# A minibinder against the sheet and loops of dihydrofolate reductase

This site on dihydrofolate reductase mixes acidic side chains with aromatic and aliphatic ones. A binder must cover the nonpolar patches while leaving charged groups either solvated or paired.

Target sequence: MNISLIAAMAIDQVIGMEKTMPWHLPGDLTWFKRNTLNKPVIMGRVTYESIGRPLPERVNIVLSSKPGVDDNVIWVSSVEEALAAAQNALAGNDDEEIIVIGGGKVYQQFLPLANKLYLTHVDAEVSGDTHFPIYEPDEWDSVFTEYHEADENNSHGYCFEILNKRI

Starting 70-residue minibinder: MEILKISLLSRQPSISGKNRYYRLFFKYKDENGEITYGELRFRRPSDDEIIFINKNVDEEIKELVKEFIK

A model of the two together, with the target as the first chain:
């Protein structure tokens, strides 16, 4: 089982939900869909509530210490339960990928287990209390970068990056 | 080589606060006139010291980064 994190962040690794960030980036939404579609996704309760609905065509796993509020997603109460649910969704294929989509606490819990990061670096300075967790640059290889300038549809410049964990 | 744009500076604090990790993304025109993109990772233990993390960093890129972050 391959564990990946996907995140969009401002300068200094500030993160938040799209509604709370001062940008509009359809290009990043396309990237997010492309890299998560047909894969199990793991998120915290706050992230699920902010999205407002289950993400279509993906098994949705929501990590919460409180009882679940609906039957539309898989509710789990620990990292171990989240991984077990994701493994069931993969039908036991260890080459399959699961994607952690946030928020900040969930990223912190899963980063030590992760093999891959899908990062979007948004060219914006934002004040915020939530950050993508600190990772050691020496432990990760940057294997893909793709810069996009702001345009009529995307309010800011942004750079996609894929990092693989060094073994 | 000609830098066209430098953006997306990512910074991470270190335990000491002086050995912060930096990530630059930049757009440049190479010696053949081709537009391409690069990233550069470095530590800055002090105001006067830069330690590059990327292997095989072009010396011209190192000098441009030093000028940018002055």
């Amino acid at each position: 089982m391959n564990i990946s994190l996907i995140a969009a962040m401002a300068i200094d690794q500030v993160i938040g939900m799209e509604k709370t960030m001062p940008w509009h980036l359809p290009g990043d939404l396309t990237w997010f869909k492309r890299n998560t579609l047909n894969k199990p996704v793991i998120m915290g309760r706050v992230t699920y509530e902010s999205i407002g609905r289950p993400l279509p065509e993906r098994v949705n796993i929501v990590l919460s210490s409180k009882p679940g509020v609906d039957d539309n997603v898989i509710w789990v109460s620990s990292v171990e339960e989240a991984l077990a649910a994701a493994q069931n969704a993969l039908a036991g294929n260890d080459d399959e990928e699961i994607i952690v989509i946030g928020g900040g606490k969930v990223y912190q819990q899963f980063l030590p287990l992760a093999n891959k990061l899908y990062l979007t670096h948004v060219d914006a300075e934002v004040s915020g209390d939530t950050h993508f967790p600190i990772y050691e640059p020496d432990e990760w290889d940057s294997v893909f970068t793709e810069y996009h300038e702001a345009d009529e549809n995307n309010s800011h410049g942004y750079c996609f990056e894929i990092l693989n964990k060094r073994i | 080589m000609e830098i066209l744009k430098i953006s997306l500076l990512s910074r991470q604090p270190s335990i000491s606060g002086k050995n912060r990790y930096y990530r630059l993304f930049f757009k440049y025109k190479d010696e053949n006139g081709e537009i391409t993109y690069g990233e550069l990772r470095f530590r800055r233990p002090s105001d006067d010291e830069i330690i590059f993390i990327n292997k095989n960093v072009d010396e011209e890129i190192k000098e441009l980064v030093k000028e940018f972050i002055k």

All structures and binding effects here are computed and await experimental confirmation. Each trial mutates the best binder so far, called the reference, and mutations carry forward only when the variant replaces it.

## The first and third binder strands

Binding-wise, the variant with glutamine 12 to aspartate and tyrosine 37 to phenylalanine is predicted to be impaired. In the reference, Gln12 lies against target Gln13, Ile134 and Tyr135 and hydrogen-bonds to the Tyr135 backbone, while Tyr37 meets target Tyr147. The variant cannot be placed reliably, leaving the cause open.

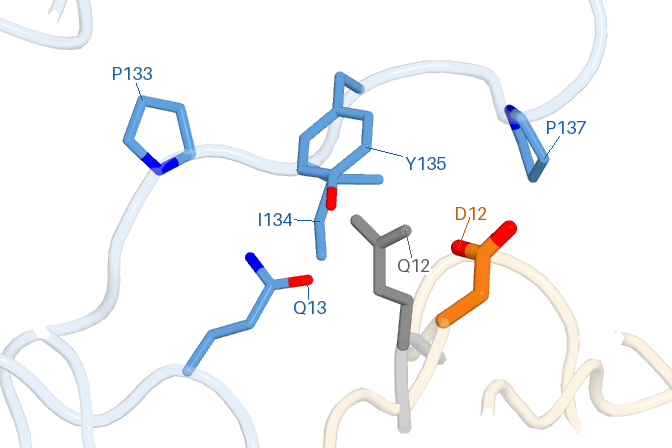
Glutamine 12 (gray, old) to aspartate (orange, new), with target Gln13, Ile134 and Tyr135 in blue. Each close-up shows one of several predicted models, with close polar atoms joined by dashes; the text follows the consensus of the predictions, so the two can differ.

Introducing leucine 8 to methionine and glutamate 39 to serine gives no appreciable shift in predicted binding. Leu8 nestles among target His121, Val122, Asp123, Tyr147, Tyr158 and Cys159, whereas Met8 only grazes Asp123. Ser39 brushes target Thr145, and binder Ser7 loses its hydrogen bond to target Tyr147. Why these losses cost so little is unclear.

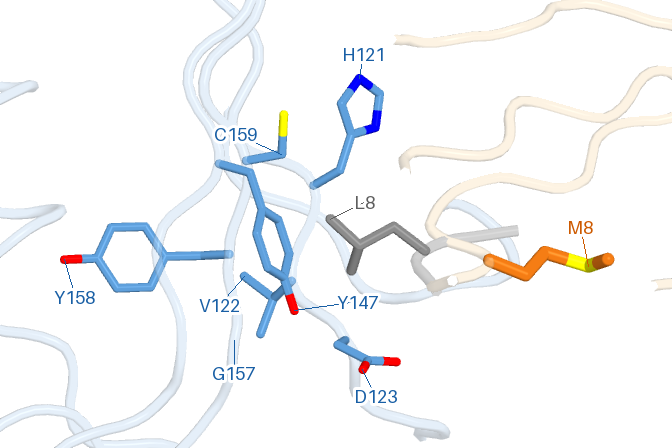
Leucine 8 to methionine, with target His121, Asp123, Tyr147 and Cys159.

Arginine 11 to isoleucine yields a poorer predicted binder than the reference. Arg11 forms a salt bridge with target Asp12, which a hydrocarbon side chain cannot do. That loss is a plausible cause, although the variant's placement is uncertain.

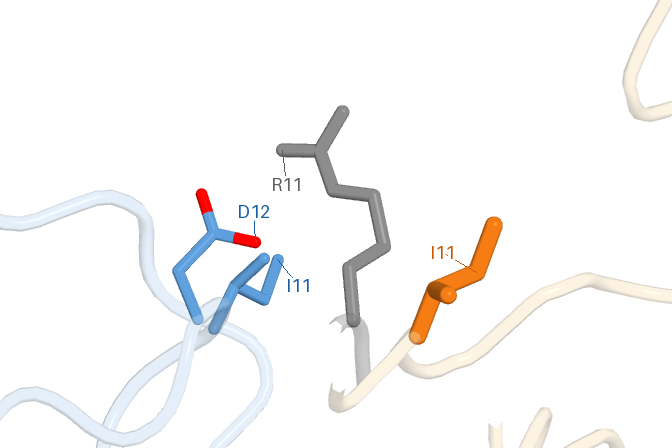
Arginine 11 to isoleucine, overlaid on the earlier pose beside target Ile11 and Asp12.

Predicted binding is impaired for the variant combining arginine 11 to leucine, glutamate 39 to arginine, arginine 41 to alanine and isoleucine 53 to serine. No dependable pose emerges. Of the replaced residues only Arg11 makes substantial contact, so its missing bridge to target Asp12 may again matter.

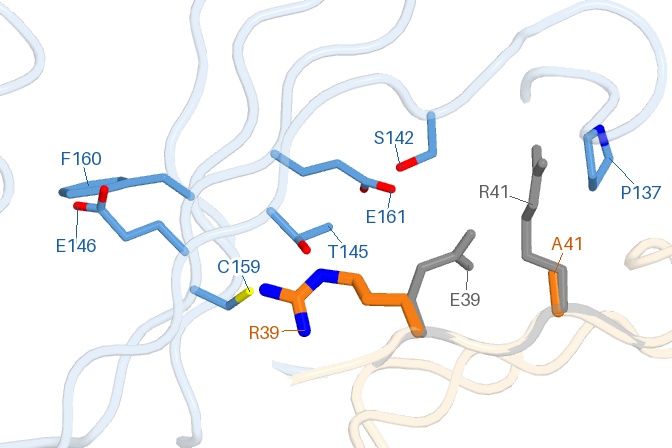
Glutamate 39 to arginine and arginine 41 to alanine, overlaid on the earlier pose near target Pro137 and Glu161.

Introducing lysine 5 to glutamate leaves predicted binding about level. Lys5 only skims target Tyr147 and Glu149, which may explain why charge reversal is tolerated, but the position of Glu5 is unresolved.

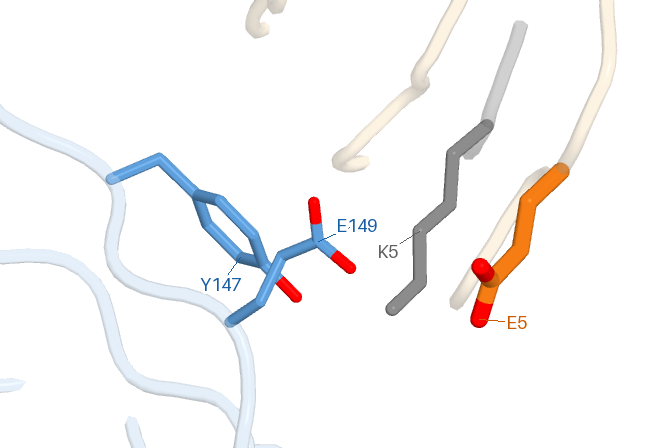
Lysine 5 to glutamate, with target Tyr147 and Glu149.

Arginine 41 to tyrosine gives a binder predicted to be on par with the reference. Arg41 makes only glancing contact with target Pro137 and Trp140, so there may be little to lose. The variant's geometry is uncertain, and the starting design remains the reference.

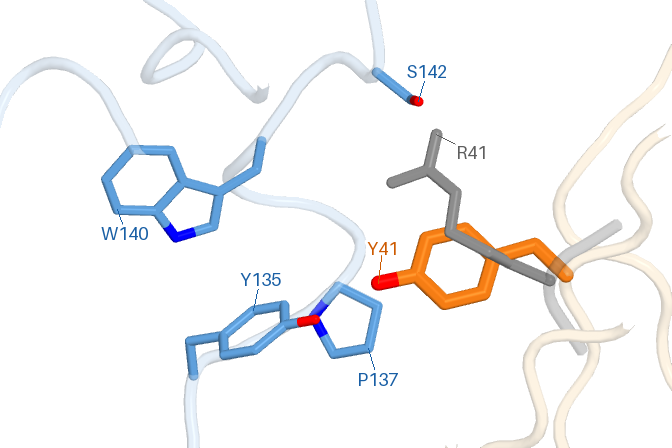
Arginine 41 to tyrosine, with target Pro137, Trp140 and Ser142.

## The target's sheet and Asp12 loop

Binding-wise, the variant with serine 7 to valine and arginine 23 to lysine is predicted to be improved, and it becomes the reference. Val7 trades a hydrogen bond to target Tyr147 for packing against Asp123, while Lys23 preserves the salt bridge to target Glu161. Binder Lys5 now pairs with target Glu149, binder Leu9 meets target Cys159, and binder Arg11 bonds backbone to backbone with target Ile11. These gains may outweigh contacts lost by Leu8, but neither mutation can be credited alone.

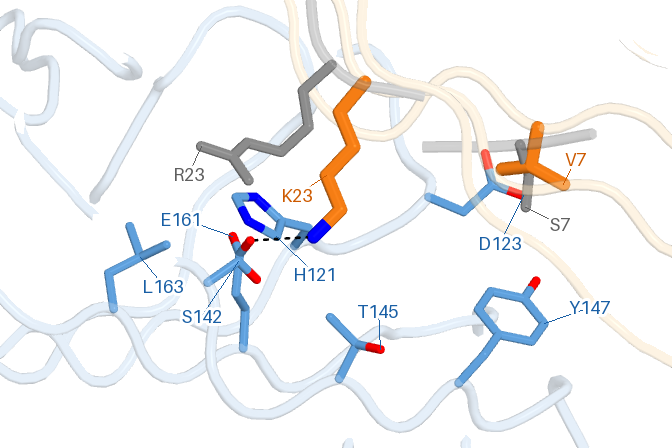
Arginine 23 to lysine and serine 7 to valine, with target Asp123, Tyr147 and Glu161.

Introducing arginine 11 to aspartate and lysine 23 to alanine brings a decline in predicted binding. Arg11 bridges to target Asp12 and Glu125, and Lys23 to target Glu161. The variant has no trustworthy pose, but removing both cations and adding an acid probably suits this acidic surface poorly.

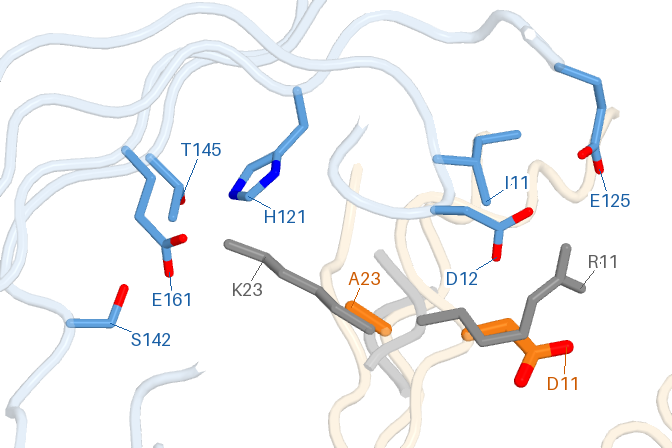
Arginine 11 to aspartate and lysine 23 to alanine, overlaid on the earlier pose with target Asp12, Glu125 and Glu161.

Leucine 8 to methionine with tyrosine 21 to tryptophan yields a better predicted binder, and both carry forward. The pose shifts: whereas Leu8 rests on target Ile11, Met8 settles among target His121, Val122, Asp123, Tyr147, Tyr158 and Cys159. Trp21 gives up a hydrogen bond to target Glu136, but its larger ring covers Tyr135 as well as Pro137. Met8 brought no evident benefit earlier, so any contribution probably depends on the surrounding sequence.

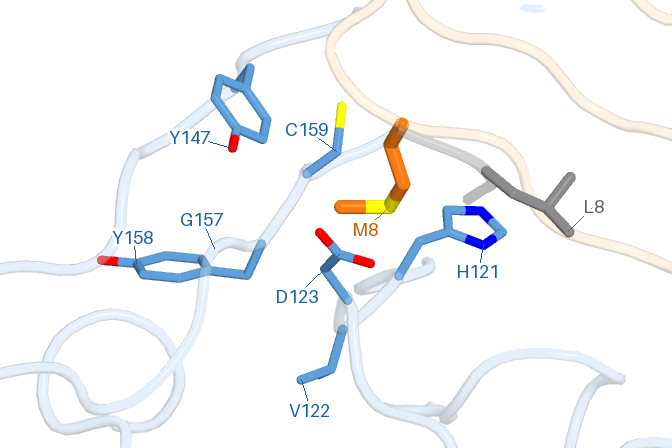
Leucine 8 to methionine, with target His121, Val122, Tyr147 and Tyr158.

Predicted binding is severely impaired for the variant with arginine 11 to asparagine, phenylalanine 25 to methionine, isoleucine 53 to serine and lysine 55 to threonine. Asn11 lacks both salt bridges. Phe25 covers target His121, Thr145, Cys159 and Glu161, but in the shifted pose Met25 reaches only Tyr147. Positions 53 and 55 disengage and Met8 loses packing, so several losses may share the blame.

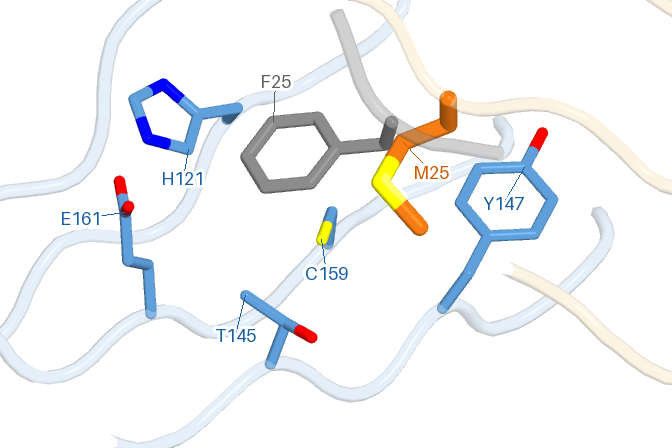
Phenylalanine 25 to methionine, with target His121, Thr145, Tyr147 and Cys159.

Introducing serine 10 to threonine gives a large improvement in predicted binding and a new reference. Both residues lightly touch target Ile11, Asp12 and His121, and Thr10 also brushes Ala10. Binder Arg11 gains packing against target Ile11, as does binder Glu39 against target Glu161. These small changes hardly explain the size of the gain, though β-branched threonine may steady the strand.

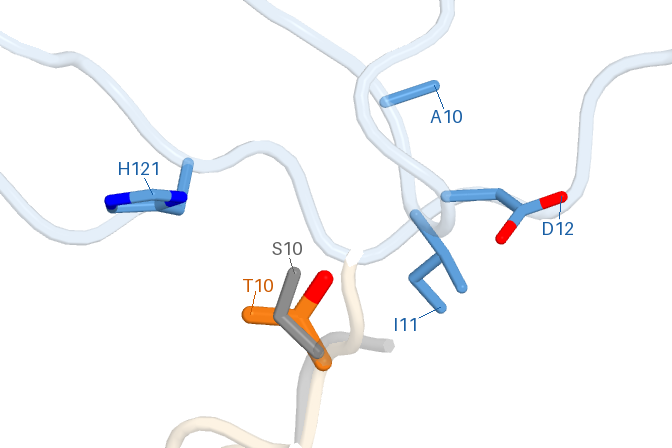
Serine 10 to threonine, with target Ala10, Ile11, Asp12 and His121.

## Across the binder's sheet

Tyrosine 37 to phenylalanine with arginine 41 to lysine yields a much poorer predicted binder. Phe37 still lies against target Thr145 and Tyr147, and Lys41 retains hydrogen bonds to the backbone of target Pro137 and Trp140. Binder Glu39 and Asn56 lose their packing against target Glu161 and Asp141, respectively, but the contacts offer no clear reason for so large a drop.

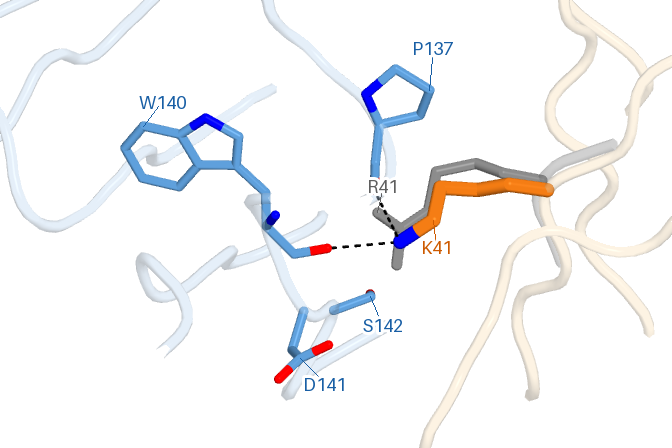
Arginine 41 to lysine, with target Pro137, Trp140 and Asp141.

Binding-wise, the variant with lysine 23 to histidine and isoleucine 53 to tryptophan is predicted to be strongly impaired. Lys23 touches target His121, hydrogen-bonds to Tyr135 and forms a salt bridge with Glu161. The shorter, mostly neutral His23 manages only a hydrogen bond to Glu161. Trp53 keeps isoleucine's contacts with target Pro137 and Asp138, making position 23 the likelier cause.

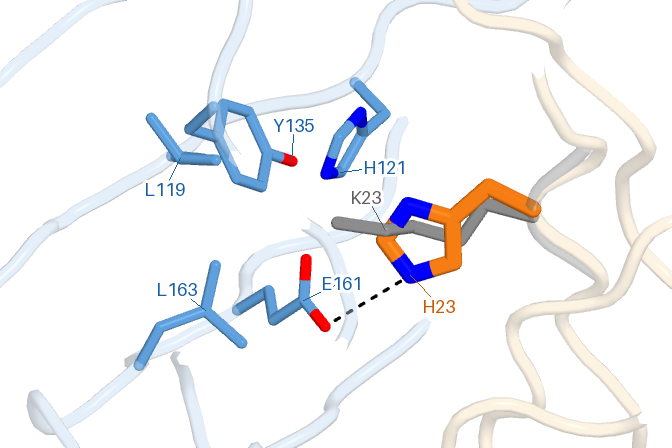
Lysine 23 to histidine, with target His121, Tyr135 and Glu161.

Introducing tryptophan 21 to leucine and tyrosine 37 to glutamine produces a decline in predicted binding. Leu21 holds target Pro137 but loses Tyr135. Gln37 exchanges packing against target Thr145 and Tyr147 for a hydrogen bond to the Tyr147 backbone. Broad aromatic rings may cover these patches better.

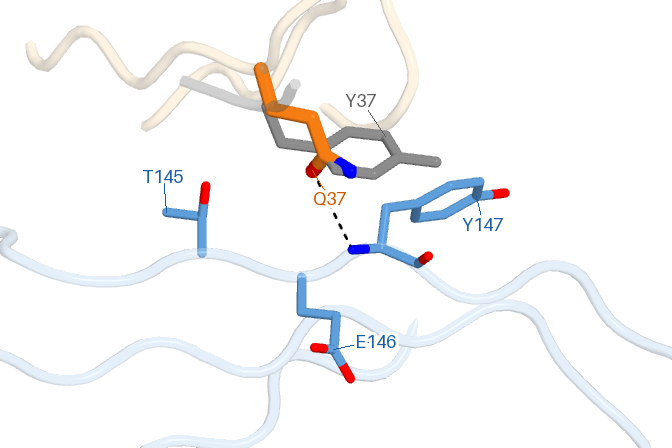
Tyrosine 37 to glutamine, with target Thr145, Glu146 and Tyr147.

Methionine 8 to tyrosine, arginine 11 to glutamine, glutamate 39 to tryptophan and arginine 41 to tyrosine together yield a far poorer predicted binder. It cannot be positioned with confidence. Gln11 lacks the charge to pair with target Asp12 and Glu125, and the three new rings may crowd the interface.

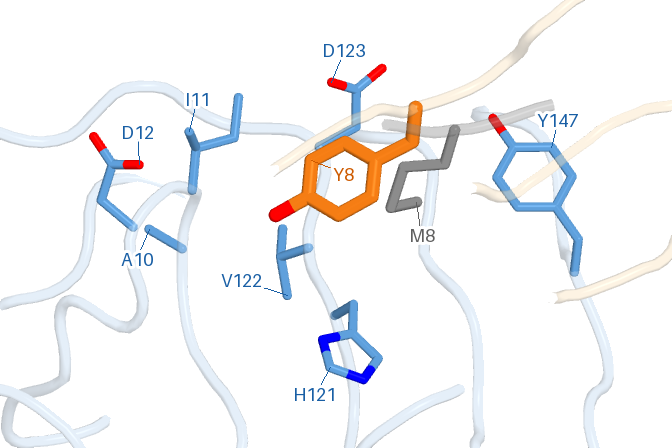
Methionine 8 to tyrosine, with target His121, Asp123 and Tyr147.

## The loop contacts and neighboring strands

Predicted binding is impaired for the proline 13 to arginine variant. Pro13 sits against target Asp12, Gln13 and His131. Arg13 leaves Asp12, reaches target Ile134 and adds a backbone hydrogen bond to target Gln13. Binder Arg11, Trp21 and Glu39 each lose some packing, which may outweigh new hydrogen bonds from Thr10 and Gln12.

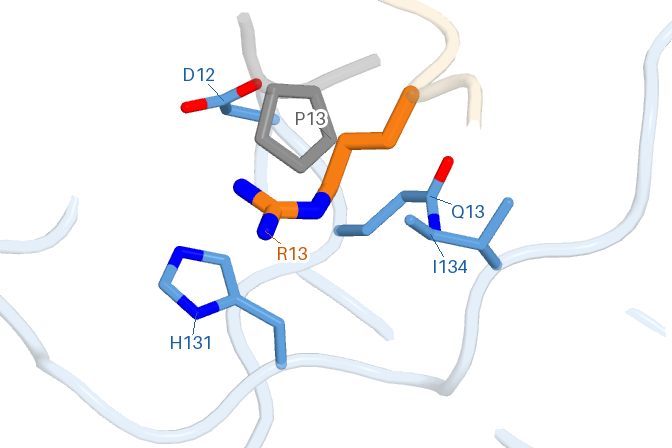
Proline 13 to arginine, with the old binder overlaid on the new pose near target Gln13, His131 and Ile134.

Introducing glutamine 12 to methionine, proline 13 to leucine, glutamate 39 to serine and arginine 41 to lysine improves predicted binding, and all four carry forward. Whereas Gln12 contacts target Ile134, Met12 meets target Gln13, His121 and Tyr135. Leu13 keeps proline's partners, adding target Ile134 and a backbone hydrogen bond to Gln13. Ser39 removes a negative charge beside target Glu161, and Lys41 preserves arginine's hydrogen bonds. Better packing and reduced repulsion may both contribute.

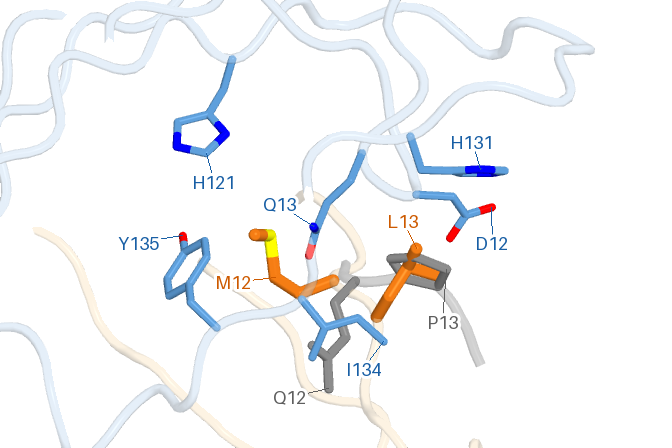
Proline 13 to leucine and glutamine 12 to methionine, with target Gln13, His121, Ile134 and Tyr135.

Arginine 20 to proline with tyrosine 37 to phenylalanine is predicted to be on par with the reference, which stays in place. Pro20 forfeits a salt bridge to target Asp12, and Arg11 loses its bridge to target Glu125. A new pairing of binder Lys18 with target Glu136 may compensate. Phe37 keeps tyrosine's packing.

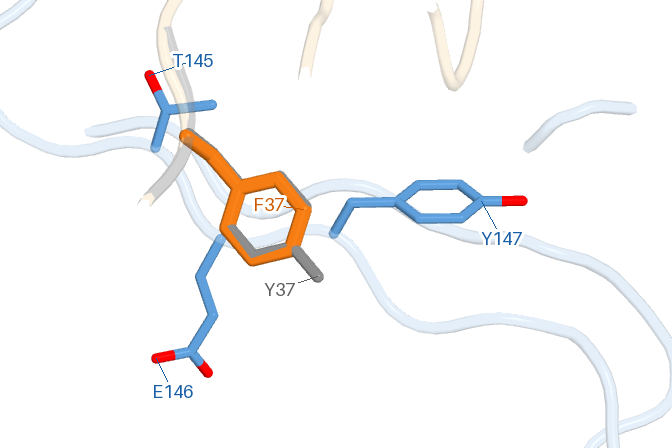
Tyrosine 37 to phenylalanine, with target Thr145, Glu146 and Tyr147.

Binding-wise, the variant with arginine 11 to lysine and phenylalanine 25 to tyrosine is predicted to be greatly impaired. Lys11 keeps the backbone hydrogen bond to target Asp12 but, despite its charge, loses both salt bridges. Tyr25 gives up phenylalanine's broad packing and only grazes target Thr145. Lysine's shorter reach, the cost of burying a hydroxyl, or both could be responsible.

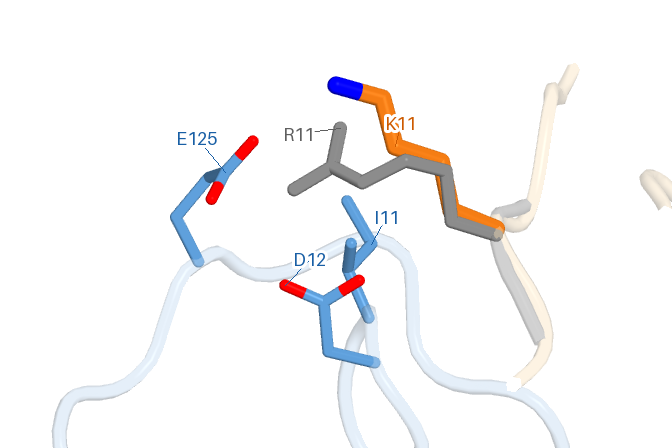
Arginine 11 to lysine, with target Ile11, Asp12 and Glu125.

## The complete interface

The best design overall has this sequence: MEILKIVMLTRMLSISGKNRWYKLFFKYKDENGEITYGSLKFRRPSDDEIIFINKNVDEEIKELVKEFIK

It differs from the start by Val7, Met8, Thr10, Met12, Leu13, Trp21, Lys23, Ser39 and Lys41. It is predicted to bind far better, and its interface is modelled with confidence.

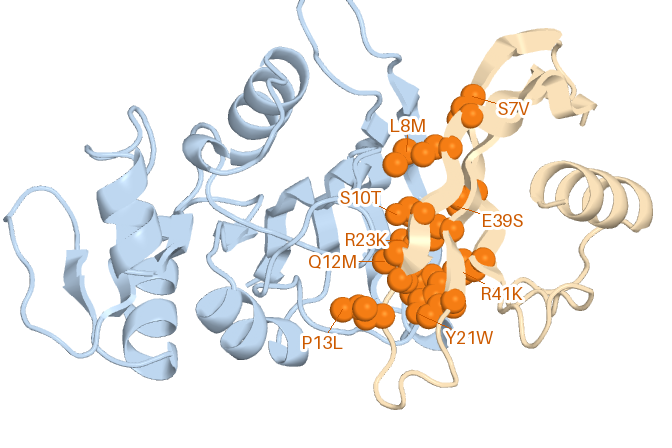
The final complex, with the target pale blue, the binder pale orange and side chains that differ from the start as orange spheres.

The predictions favor well-placed cations opposite the target's acids: arginine at binder position 11 for Asp12 and Glu125, and lysine at 23 for Glu161. Every variant lacking Arg11 fares worse, although only isoleucine is tested alone.

They also favor broad nonpolar coverage. Binder Met8 and Phe25 lie around target His121, Met12 and Leu13 face the target loops, Trp21 spans target Tyr135 and Pro137, and an aromatic ring at 37 covers target Tyr147. These preferences, like that for neutral Ser39 near target Glu161, are inferred from combined mutations. Threonine at binder position 10 provides the only isolated gain, despite little direct contact.

The predictions argue against replacing Arg11, removing the charge at 23, placing arginine at 13, or giving up the rings at 21, 25 and 37. Conservative mutations also need checking in context: Phe37 and Lys41 each appear in variants that hold level or improve, yet their pairing is predicted to weaken binding sharply.